Designing a minibinder for a Bacillales MpsC domain protein

The target is a Na+-translocating membrane potential-generating system MpsC domain-containing protein from Bacillales.

Target sequence: MTEEAEKQPRSVQSFFANDRTLVVFREGILVTIEKELIRTGFEEHLKITKRHLEKKLLHAAGFEEILKRGVEDIFVDWDFQRDKSYIIFTLKP

Starting binder sequence: MSVALSPGIQRALYRLILRAQIKFNRQLDKILEYARQNKGSSDTSFSSSDAELFVDALYNFDFDL

A model of the two together, with the target as the first chain:
């Protein structure tokens, strides 16, 4: 479990959809405990917790410094069945 | 039409995303450890009964960064 915590995604793709929207797709990010929670019927609880905590972690990560733009909002969602996730950054003008 | 990021910005973005992901996964490890301690078992394998204890711990765990 501890070594799995540092699991790298199978893929990460990023692009600007427009001047204000940065999109990030992730694949292969779920660890064993998450897969088990999904299998045993706790996927909604997992999704609520991941959205809340990952949003906080992403806001604190320092994206504004590397993008040289303010971040107005961050939205994260998952397709647990396909082990896919997307992050949408809404950037300030 | 989408616009690609420069390679330098892509690498920096990837590293920040990965770091946030690792921090979240480490919180899951802490919650699992807490749930196993409350179970009173030396068995380290994850079972379906562990899923229920994990969810209770997850719901009551105050996530800190």
């Amino acid at each position: 479990m501890t070594e799995e915590a540092e699991k790298q995604p199978r893929s990460v793709q990023s692009f600007f959809a427009n001047d204000r929207t940065l999109v990030v797709f992730r694949e292969g990010i779920l660890v064993t405990i998450e897969k088990e929670l999904i299998r045993t019927g706790f996927e909604e609880h997992l999704k609520i917790t991941k959205r809340h905590l990952e949003k906080k972690l992403l806001h604190a990560a320092g994206f504004e410094e590397i993008l040289k733009r303010g971040v107005e909002d961050i939205f994260v969602d998952w397709d647990f069945q396909r082990d896919k996730s997307y992050i949408i950054f809404t950037l300030k003008p | 039409m989408s616009v690609a990021l420069s390679p330098g910005i892509q690498r920096a973005l990837y590293r920040l995303i990965l770091r946030a992901q690792i921090k979240f996964n480490r919180q899951l490890d802490k919650i699992l450890e807490y749930a196993r301690q409350n179970k009173g078992s030396s068995d380290t394998s994850f079972s379906s009964s562990d899923a229920e204890l994990f969810v209770d711990a997850l719901y009551n765990f105050d996530f800190d960064l």

All structures and effects on binding here are computed by a model, not measured.

The first step changes binder glutamine 10 to arginine, isoleucine 17 to asparagine, glutamine 21 to asparagine and glutamine 27 to leucine, and is predicted to be very harmful. The variant cannot be placed reliably. Ile17 originally rests against target Val24 and Phe63, so a polar replacement plausibly suits it poorly. The parent sequence, the best design so far, stays unchanged.

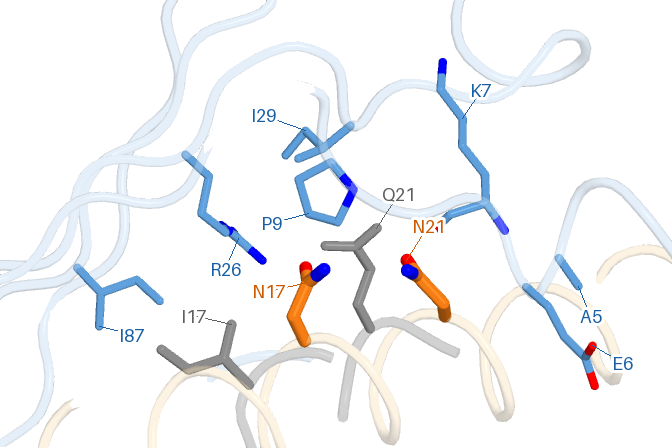
Binder Asn17 and Asn21 overlaid on the earlier pose near target Lys7 and Ile29, with old side chains gray, new ones orange and target residues blue. Each close-up shows one of several predicted models, with close polar atoms joined by dashes; the discussion ignores those that don't recur across predictions.

Next, glutamine 21 to histidine and tyrosine 59 to tryptophan come out behind in the prediction. His21 keeps the hydrogen bond to the target's Lys7 backbone and the contact with its Ile29, adding Pro9. Trp59 finds no stable partner, and binder Asn25 loses a hydrogen bond to the target's Ala5 backbone. Neither edit is kept.

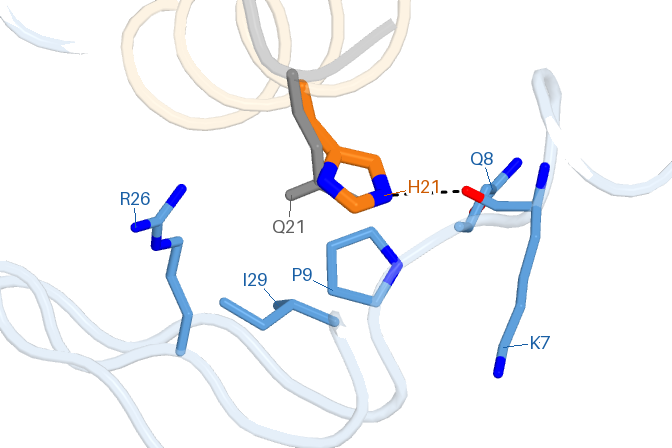
Glutamine 21 to histidine, beside target Lys7, Pro9 and Ile29.

Valine 3 to phenylalanine with isoleucine 9 to aspartate is predicted to be harmless, but no improvement. Phe3 trades a backbone hydrogen bond with target Phe16 for packing against Phe16 and Asp19. Position 9 only grazes the target either way. The parent sequence stands.

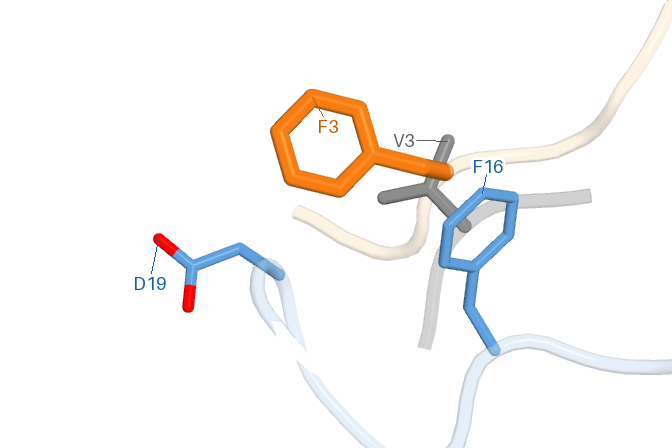
Valine 3 to phenylalanine near target Phe16 and Asp19, with the old binder overlaid on the new pose.

Glutamine 21 to histidine, now with valine 55 to leucine, is predicted to strengthen binding. His21 again adds target Pro9. In the binder's second helix, position 55 shifts from target Phe42 and His45 to Leu37, His45 and Leu46, suggesting that the longer side chain fills this largely nonpolar patch better. Both edits enter the parent sequence.

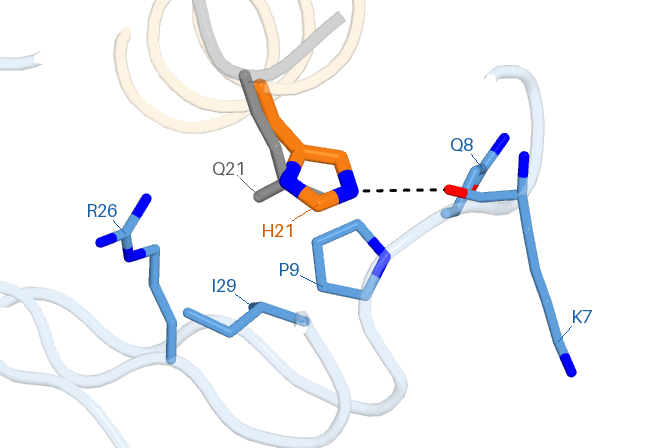
Glutamine 21 to histidine, among target Lys7, Gln8, Pro9 and Ile29.

Leucine 13 to arginine and phenylalanine 61 to lysine fall far behind in the prediction and are dropped. No dependable pose emerges. Phe61 only brushes target Leu53, whereas Leu13 sits among target Leu22, Phe63, Ile66 and Leu67, where burying a charge is probably costly.

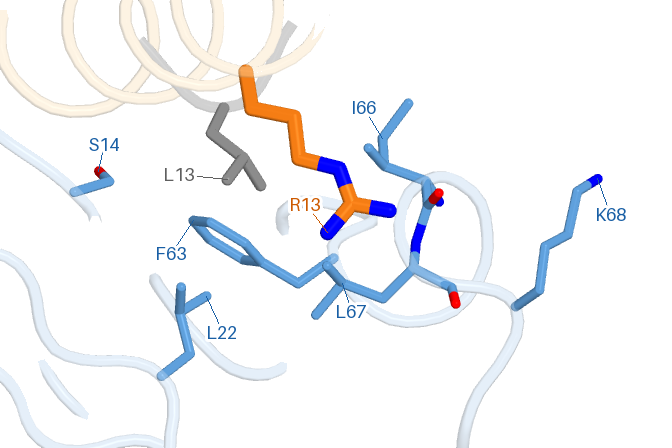
Leucine 13 to arginine, overlaid on the earlier pose by target Leu22, Phe63 and Ile66.

The next step combines leucine 13 to phenylalanine, histidine 21 to glutamine, alanine 51 to leucine and tyrosine 59 to phenylalanine, and comes out level in the prediction. Phe13 and Phe59 keep their predecessors' partners. Gln21 hydrogen-bonds to target Arg26 instead of the Lys7 backbone, and Leu51 adds target Leu37. Gains and losses may cancel, and nothing is carried forward.

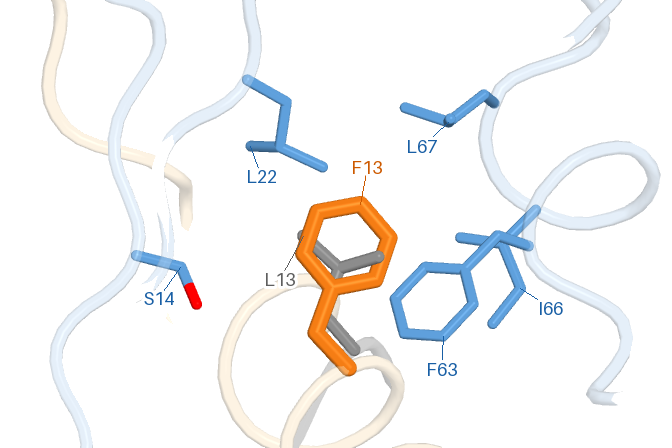
Leucine 13 to phenylalanine, with target Leu22, Phe63, Ile66 and Leu67.

Valine 3 to serine with phenylalanine 24 to asparagine is predicted to weaken binding. Position 3 remains marginal. Phe24 lies across target Lys50, Leu53, Glu54 and Leu57, which Asn24 merely skims, so the likely cost is losing nonpolar cover with nothing to replace it. Both edits are discarded.

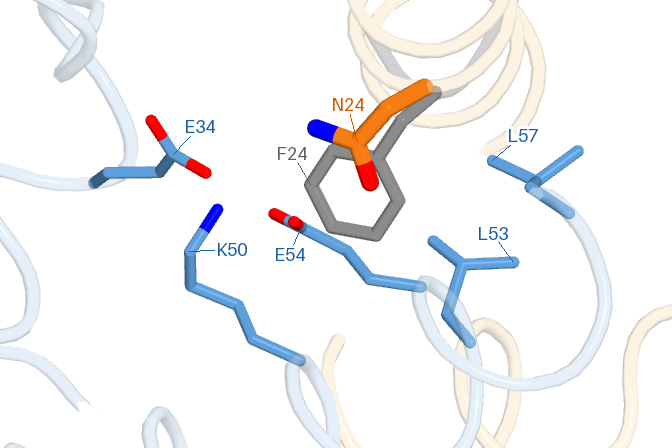
Phenylalanine 24 to asparagine, facing target Lys50, Leu53, Glu54 and Leu57.

Isoleucine 17 to phenylalanine, leucine 55 to methionine, aspartate 56 to glutamine and phenylalanine 63 to glutamate are together far inferior by the score. Phe17 exchanges target Val12 and Arg26 for Leu58, Ile87 and Phe89, and Met55 adds target Thr49. However, Gln56 loses a hydrogen bond to target His45, and Glu63 leaves target Leu53 and Leu57, which offer a carboxylate little. Those losses may dominate, and the set is dropped.

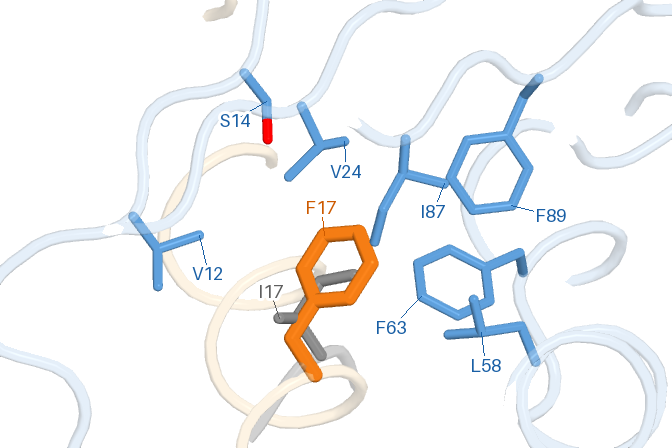
Isoleucine 17 to phenylalanine, near target Val24, Leu58, Phe63 and Phe89.

Lysine 23 to leucine and leucine 58 to asparagine are predicted to be very harmful, and the variant has no trustworthy placement. In the parent sequence, which is retained, Lys23 leans on target Leu57 and Leu58 on target Thr49 and Leu53. A polar amide at 58 may spoil that packing.

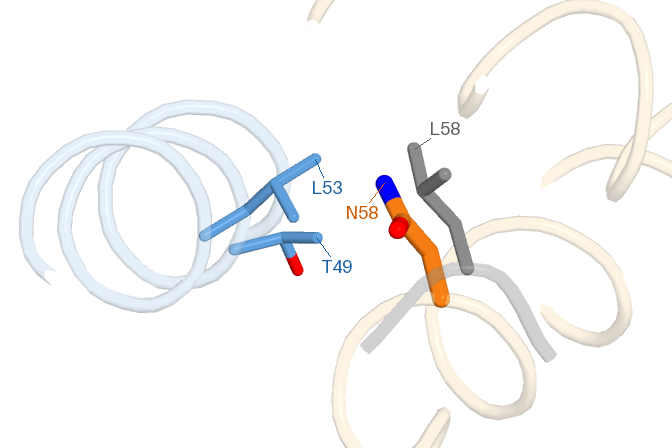
Leucine 58 to asparagine, beside target Thr49 and Leu53.

Leucine 13 to phenylalanine with tyrosine 59 to arginine is inferior by the score and is set aside. Phe13 gains target Val24 and Phe89 but loses Ile66. Arg59 gives up packing on target Thr49 and His52 for a hydrogen bond to His45. Since Phe13 is tolerated alongside Phe59, losing the ring at 59 is a plausible cause.

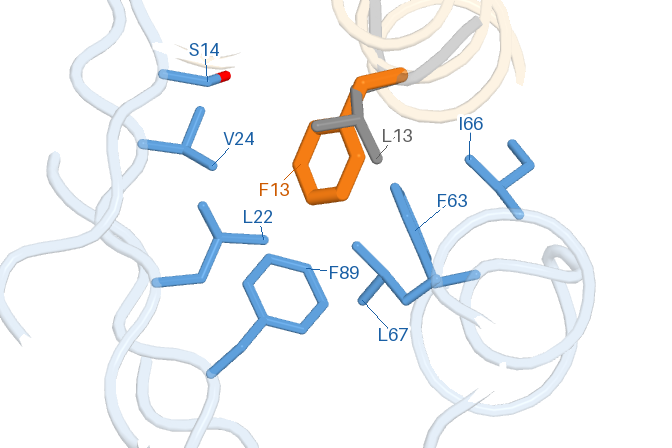
Leucine 13 to phenylalanine, near target Leu22, Val24, Phe63 and Phe89.

Leucine 18 to isoleucine, phenylalanine 24 to alanine, glutamine 27 to isoleucine and phenylalanine 61 to alanine come out ahead in the prediction. Ile18 keeps target Gln8, and position 61 stays peripheral. Ala24 gives up most of the ring's contact, but Ile27, one helical turn along, now covers target Leu53 and Leu57 and may compensate. Binder Tyr14 gains hydrogen bonds to target Ser14, while His21 loses its bond to the target's Lys7. All four edits join the parent sequence, with none individually credited.

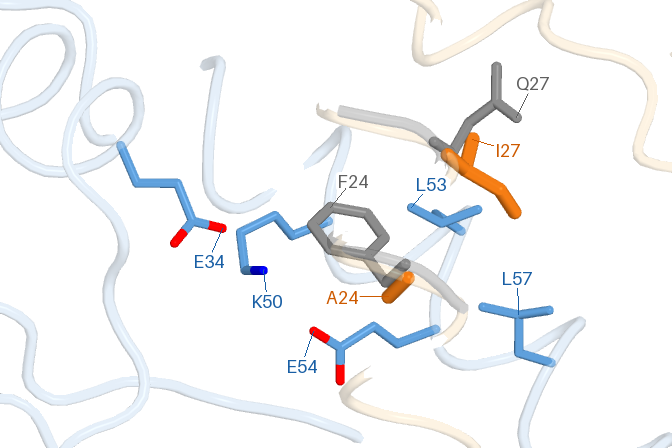
Phenylalanine 24 to alanine and glutamine 27 to isoleucine, opposite target Leu53 and Leu57.

Alanine 24 to glycine and leucine 55 to phenylalanine are predicted to weaken binding. Gly24 grazes only target Leu57, and glycine tends to destabilize helices. Phe55 keeps the leucine's partners and adds target Thr49, but binder Tyr14 loses its hydrogen bonds to target Ser14. The parent sequence is unchanged.

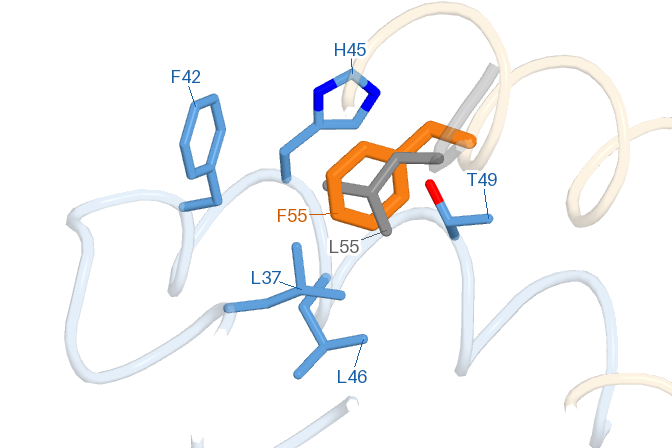
Leucine 55 to phenylalanine, by target Leu37, Phe42, His45, Leu46 and Thr49.

Alanine 51 to leucine with leucine 65 to valine is predicted to be helpful. Ala51 reaches only target Phe42, while Leu51 also meets Leu37, probably extending the hydrophobic packing beside binder Leu55. Val65 settles against target Ala60, where the leucine has no lasting contact. Either could contribute, and both enter the parent sequence.

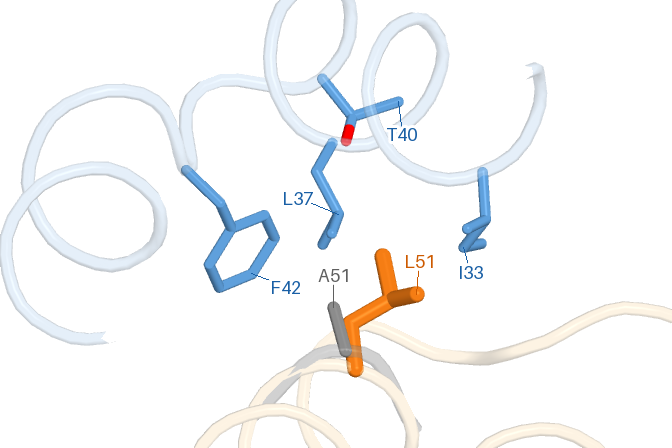
Alanine 51 to leucine, next to target Leu37 and Phe42.

Leucine 13 to phenylalanine, tyrosine 14 to methionine, serine 48 to arginine and tyrosine 59 to tryptophan come out behind in the prediction. Phe13 and Trp59 touch more of the target, and Arg48 stays on target Phe42. Met14 keeps its packing but loses the hydrogen bonds to target Ser14, and the backbone bond from position 59 to target His52 also disappears. Extra bulk apparently does not repay these losses, and the edits are dropped.

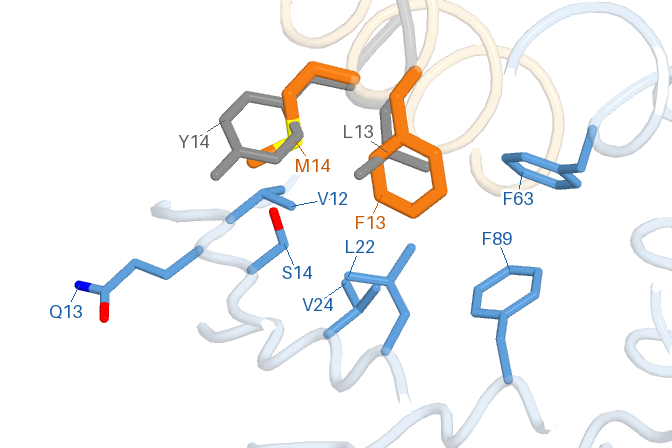
Leucine 13 to phenylalanine and tyrosine 14 to methionine, near target Val12, Ser14, Leu22 and Phe63.

Leucine 13 to asparagine and leucine 28 to phenylalanine are predicted to weaken binding greatly and are not kept. Phe28 adds target Leu37 and Leu46 to Ile33 and Glu34. Asn13 abandons target Leu22 and Phe63 to hydrogen-bond with Ser14, which binder Tyr14 releases. As with arginine, a polar group seems ill suited to position 13.

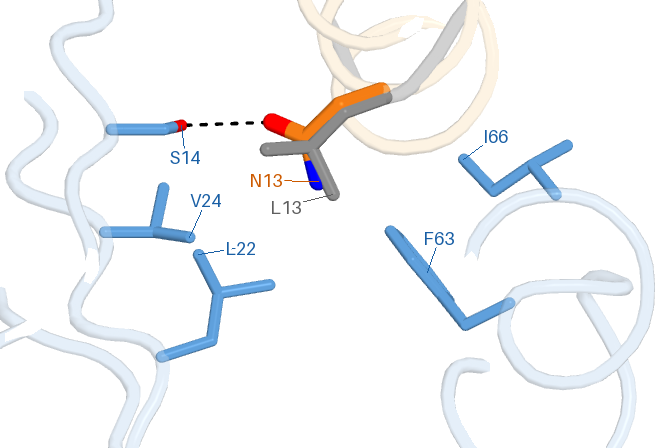
Leucine 13 to asparagine, with target Ser14, Leu22 and Phe63.

Leucine 5 to aspartate and glutamate 52 to aspartate are far inferior by the score. The original residues lie against target Phe16 and Phe42 respectively, and neither aspartate holds a contact, perhaps being too short and polar to cover an aromatic ring. Binder Tyr14 again loses its bonds to target Ser14. The parent sequence stays.

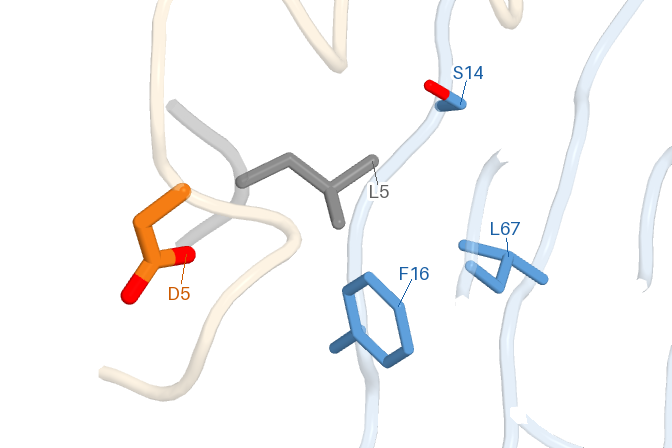
Leucine 5 to aspartate, near target Ser14, Phe16 and Leu67.

Arginine 26 to aspartate with leucine 55 to phenylalanine is predicted to be very harmful and is discarded. The variant lacks a credible pose. Arg26 forms a salt bridge with target Glu6, which aspartate would be expected to repel. Phe55 may also contribute, as its earlier variant falls behind too.

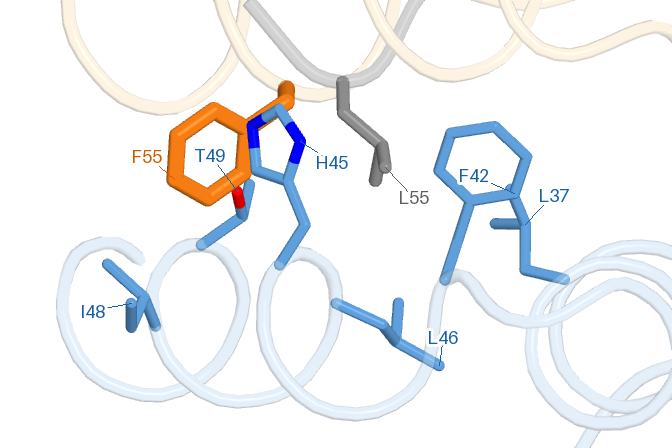
Leucine 55 to phenylalanine, overlaid on the earlier pose by target Leu37, Phe42 and Leu46.

The best design overall carries Ile18, His21, Ala24, Ile27, Leu51, Leu55, Ala61 and Val65. It comes out far ahead of the starting binder in the prediction, with a confidently modelled interface.

Final sequence: MSVALSPGIQRALYRLIIRAHIKANRILDKILEYARQNKGSSDTSFSSSDLELFLDALYNADFDV

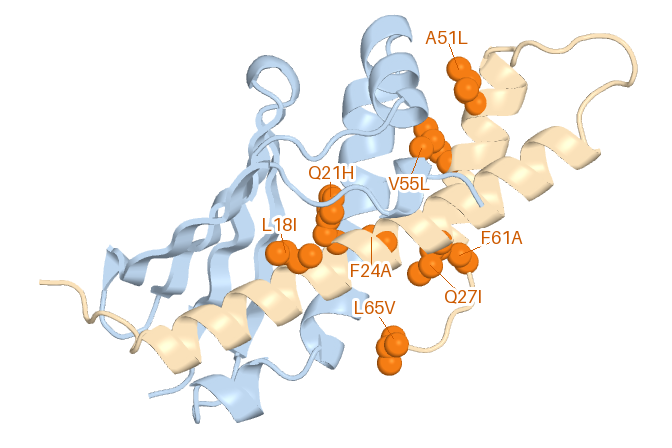
The final complex, with the target pale blue, the binder pale orange and side chains that differ from the start as orange spheres.

The predictions favor a largely hydrophobic binding face, though edits come in groups and single-position preferences are inferred. In the binder's first helix, Leu13 and Ile17 cover target Leu22, Val24 and Phe63, while Ile27, paired with a small Ala24, covers target Leu53 and Leu57. In the second helix, leucines at 51 and 55 suit target Leu37 and Phe42, with Leu58 and Tyr59 over target Thr49. The binder's loops add nonpolar Leu5 against target Phe16, and Phe63 against target Leu53 and Leu57.

The favored polar contacts are binder Tyr14 hydrogen-bonding to target Ser14 and binder Arg26 pairing with target Glu6. The predictions argue against polar or charged side chains at binder positions 5, 13, 17, 58 and 63, and against reversing the charge at 26. They also counsel against bulk for its own sake: larger aromatics at 13, 17, 28, 55 and 59 often touch more of the target, yet no variant carrying one comes out ahead.